# Fitting a minibinder to a HigA family antidote protein

A phenylalanine sits at the heart of this site on the HigA family addiction module antidote protein, with both hydrophobic and charged side chains around it.

Target sequence: MAKLLDEIHPGEILIEDFLRPMGISARRLASDIDVSPSRISEIIHGHRPITADTALRLGLFFGMEPRFWLNLQAEYDMRMAERQARDKIAPRIRSLEGRGQDVRRRSSLHPRNS

Starting minibinder, 83 residues: MPFPELIEALKALKGSSAGVAKALIEDPEIRAEALEIFLDYLDEEDRPEFAKKYAEILEANRGDPGEALSDIMAFAILLKRRR

Every structure and effect on binding described here came from computation, not experiment.

That phenylalanine, target F68, initially touched F3 on the binder's helix 1 and M73, A74 and I77 on its helix 5. Binder E67 formed a salt bridge with target R67, as did binder R81 with target E12 and D17. Each round changed the template, meaning the best binder so far.

1. In silico, the affinity of the M73→V and I77→V variant fell far below the template's. Both original helix 5 residues had rested against target F68, and I77 also reached target I13 and D17. The variant had no reliable pose. Shortening both may have left the ring poorly covered.

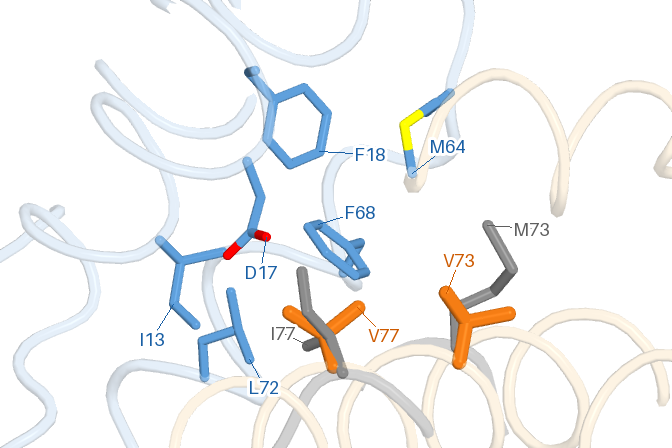
M73→V and I77→V near target I13, D17 and F68, with old side chains gray, new ones orange and target residues blue. Throughout, dashed lines are the polar contacts of just the one model drawn; only those that persist from model to model count as bonds in the text.

2. Relative to the template, I7→H with R82→E greatly weakened the predicted association. On helix 1, I7 had nestled against target F18 and M64, whereas the more polar histidine only grazed target F62. On helix 5, E82 formed a salt bridge with target R79, but the pose shifted and binder F3 lost target F18 and F68.

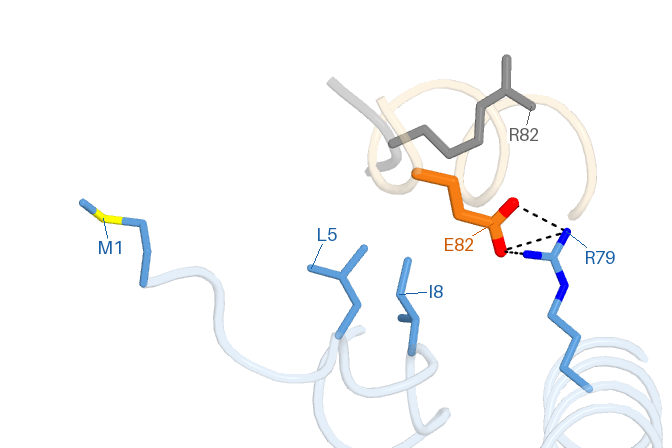
R82→E beside target M1, L5, I8 and R79.

3. The binder bearing L78→V was predicted to stick less well than the template. Leucine had reached from helix 5 to target L72 and E75. Valine, probably too short to span that gap, made no lasting contact.

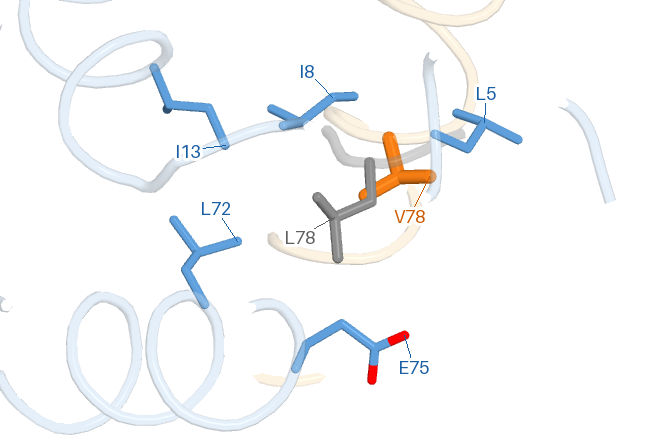
L78→V with target I8, L72 and E75.

4. The I77→Y and L78→I variant, set against the template, was modelled as a much weaker binder. No dependable pose emerged to show why. A bulky ring may have crowded the space by target I13, D17 and F68, or isoleucine's branching may have fitted poorly against target L72.

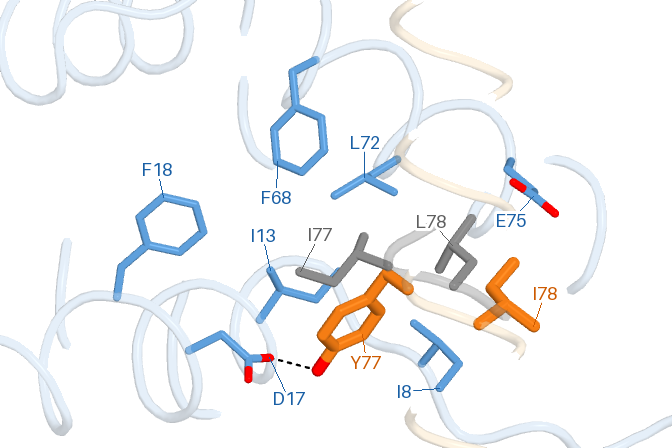
I77→Y and L78→I among target I13, D17, F68 and L72.

5. The S70→A change helped predicted binding. On helix 5, serine had leaned on target R67, with a backbone hydrogen bond to target N71. Alanine lost that bond but kept R67 and added target F68, suggesting that a methyl group suited the ring better than a hydroxyl. This variant became the template.

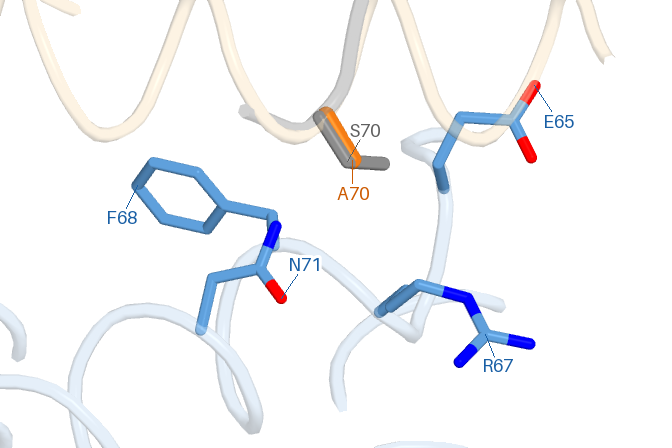
S70→A beside target E65, R67, F68 and N71.

6. With A74→W, computed affinity declined sharply from the template's. The helix 5 alanine had sat against target F68 and L72, while tryptophan lay against target L72, E75 and R79. Binder E67 and A70 lost their packing on target R67, and binder D71 its hydrogen bond to target N71. The indole was probably too large to fit without disturbing its neighbours.

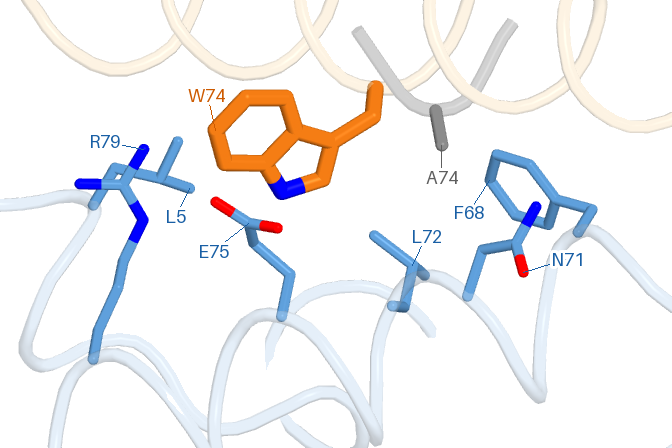
A74→W with target F68, L72, E75 and R79.

7. Compared with the template, L78→A greatly weakened the modelled association. Alanine met target L4 and L5 instead of L72 and E75. New polar contacts appeared, including a salt bridge from binder D64 to target R67, but binder A74 lost target F68 and L72. Leucine seemed to help seat this stretch of helix.

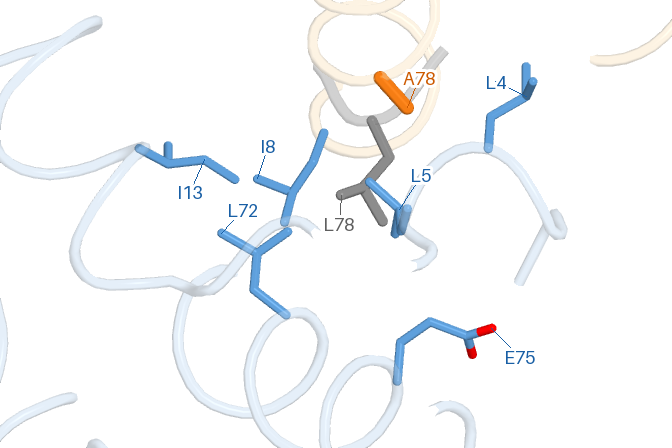
L78→A near target L4, L5, L72 and E75.

8. The binder carrying I7→K was expected to hold the target less well than the template. Lysine kept the contact with target M64 and hydrogen-bonded to the backbone of target F62, but gave up target F18. The new bond apparently did not repay the lost hydrophobic packing.

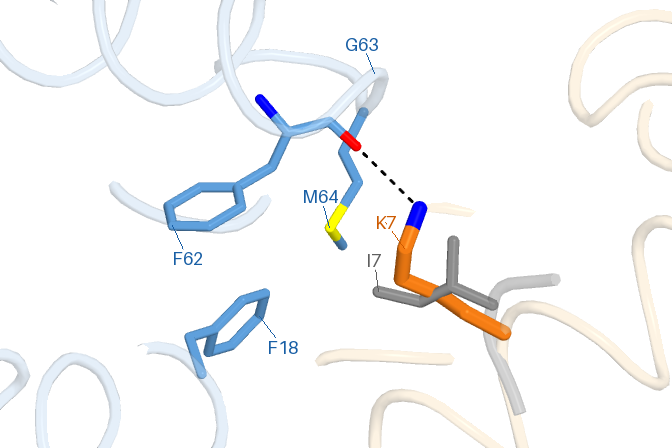
I7→K beside target F18, F62, G63 and M64.

9. The L78→F variant was a far weaker predicted binder than the template. Phenylalanine found no stable partner, and binder A74 lost target L72. Taken with valine and alanine, this suggested that position 78 needed leucine's shape as well as its hydrophobicity.

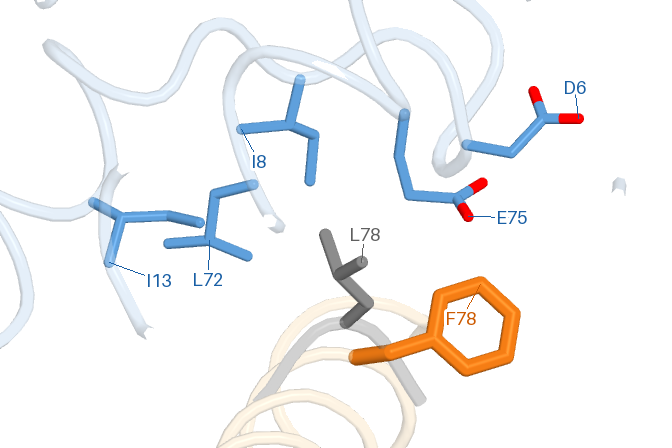
L78→F among target I8, I13, L72 and E75.

10. Together, A74→L and I77→F badly hurt predicted binding. L74 touched target F68, N71 and L72, but F77 kept only target I13 and D17, losing F68. Binder A70 also left that ring, and binder M73 left target M64. Enlarging two residues a helical turn apart may have overfilled the interface.

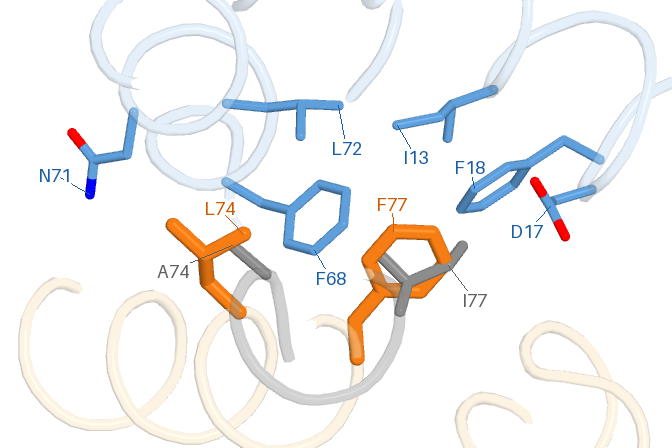
A74→L and I77→F with target I13, D17, F68, N71 and L72.

11. In silico, the affinity of the A70→E and L78→Y variant dropped far below the template's. The binder could not be placed with confidence, so any pairing of glutamate with target R67 remained unknown. A charge beside target F68 could have been costly, as could another aromatic ring at binder position 78.

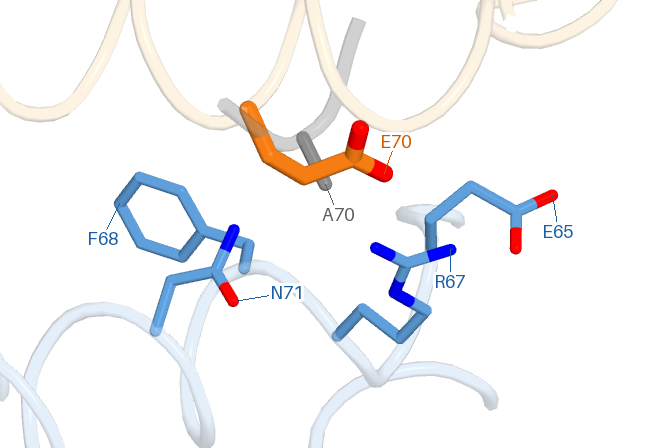
A70→E near target E65, R67, F68 and N71.

12. Relative to the template, A70→G weakened the predicted association. Alanine had pressed against target R67 and F68, while glycine only brushed target E65, F68 and N71. Removing the methyl group probably cost both packing and helix stability.

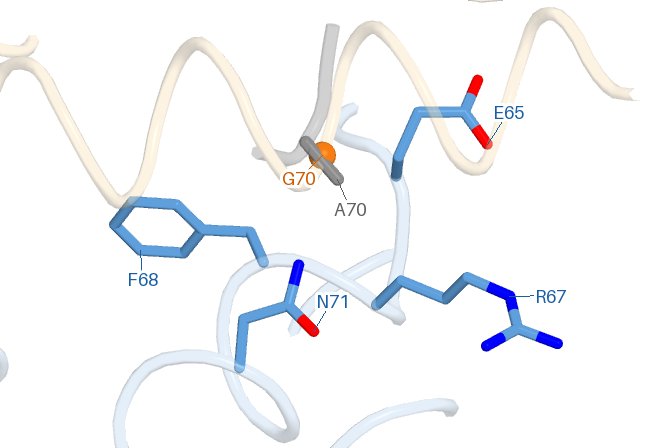
A70→G with target E65, R67, F68 and N71.

13. The binder bearing A74→V and I77→V was predicted to stick better than the template. V74 kept target F68 and L72 and added N71, while V77 retained target I13, D17 and F68. Binder E67 also gained a hydrogen bond to target N71. Modest growth at one position may have complemented trimming at the other, though neither was tested alone. Both changes entered the template.

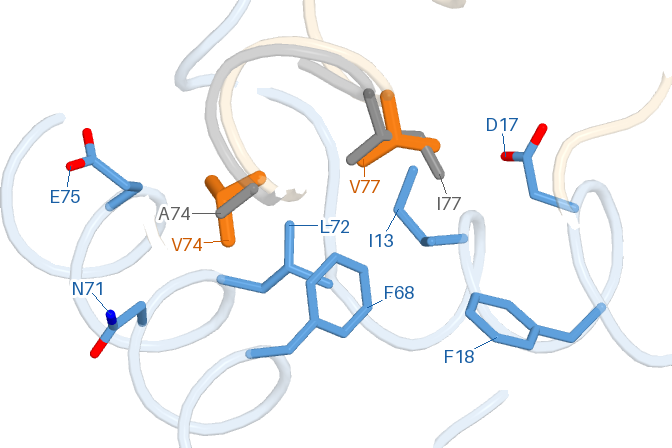
A74→V and I77→V among target I13, D17, F68, N71 and L72.

14. The F3→I and G66→Y variant, set against the template, was a much weaker binder in the model. F3 had touched target D17, F18 and F68, and isoleucine no longer reached F68. On helix 5, tyrosine lay against target E65, which glycine had scarcely met. The lost aromatic contact was a plausible cause, but tyrosine may have contributed.

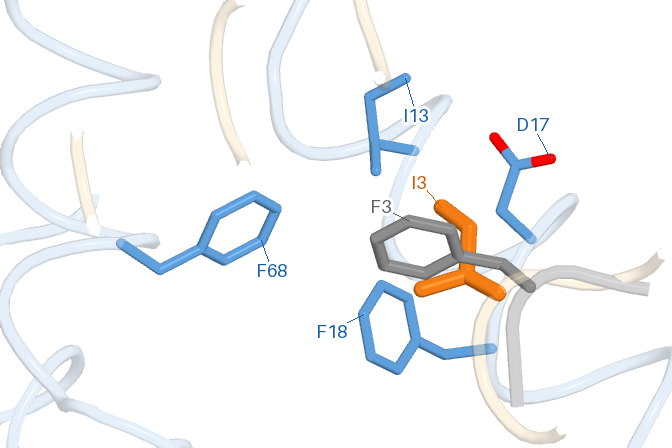
F3→I beside target I13, D17, F18 and F68.

15. The L79→K and R82→P changes were roughly neutral for predicted binding. Near the end of helix 5, L79 had skimmed target L5 and R82 had rested on it. Neither replacement held a contact, suggesting that this edge contributed little. The template was kept.

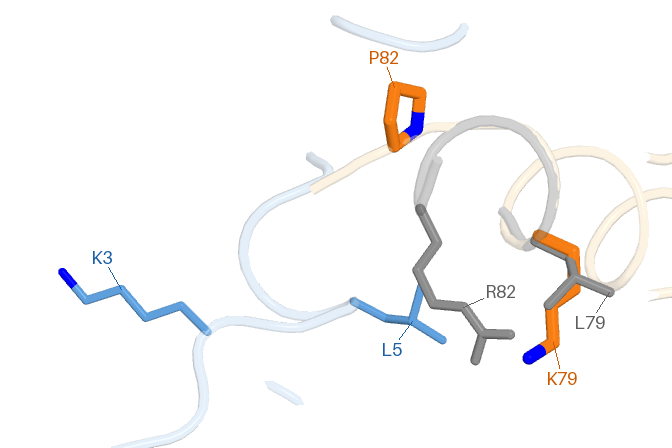
L79→K and R82→P near target K3 and L5.

16. With P4→W and G66→N, computed affinity was about on par with the template's. On helix 1, proline had touched target P21 and M22, whereas tryptophan met target F18, M22 and F62. N66 settled against target E65, but binder V77 lost target D17. Gains and losses may have cancelled, and neither change was carried forward.

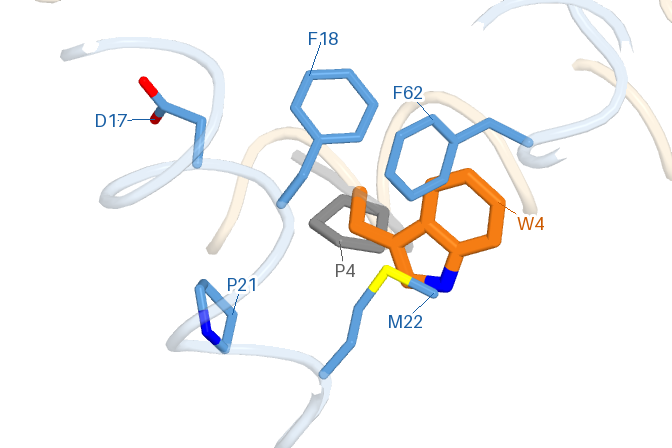
P4→W with target F18, P21, M22 and F62.

17. Relative to the template, D71→L with L78→I greatly weakened the predicted association. On helix 5, D71 had hydrogen-bonded to target N71, which a leucine side chain cannot do, and L78 had touched target I8 and L72. With no trustworthy pose and two changes at once, the cause stayed unresolved.

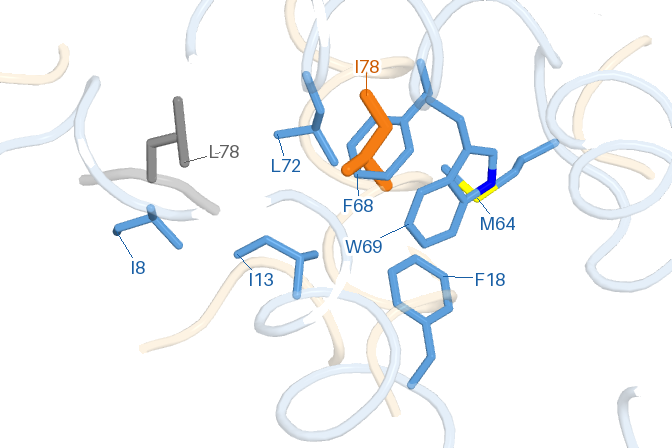
L78→I laid onto the template's pose, beside target I8, I13, F68 and L72.

The best design came from round 13. It carried S70→A, A74→V and I77→V, and was predicted to bind far better than the start.

Final sequence: MPFPELIEALKALKGSSAGVAKALIEDPEIRAEALEIFLDYLDEEDRPEFAKKYAEILEANRGDPGEALADIMVFAVLLKRRR

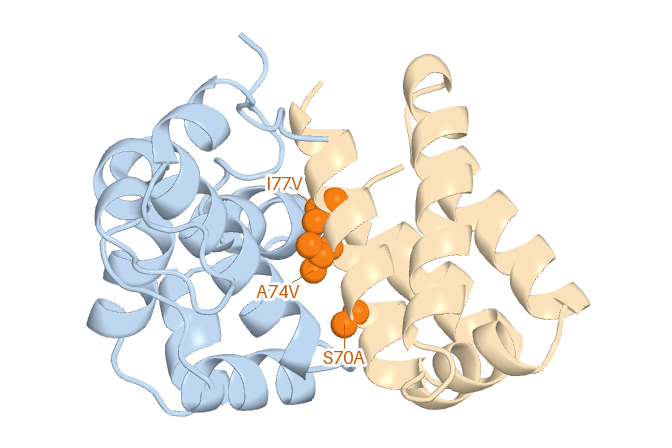
The final complex, with the target pale blue, the binder pale orange and side chains that differ from the start as orange spheres.

For this target, the predictions favored closely fitted hydrophobic packing around its F68. On the binder's helix 5, that meant alanine at 70, methionine at 73, valines at 74 and 77, and leucine at 78 reaching target L72. On helix 1, it meant F3 against target F18 and F68, and I7 against target F18 and M64. Evidence for binder positions 3, 73 and 77, and for valine at 74, came only from paired changes.

Around that core, the favored design kept salt bridges from binder D64 and E67 to target R67 and from binder R81 to target E12 and D17. Binder D71 hydrogen-bonded to target N71, and binder K11 to the target's backbone. Binder positions 4, 79 and 82 appeared more forgiving. The predictions argued against polar residues at 7, glycine at 70, large side chains across 74 and 77, and either shorter or aromatic replacements for the leucine at 78.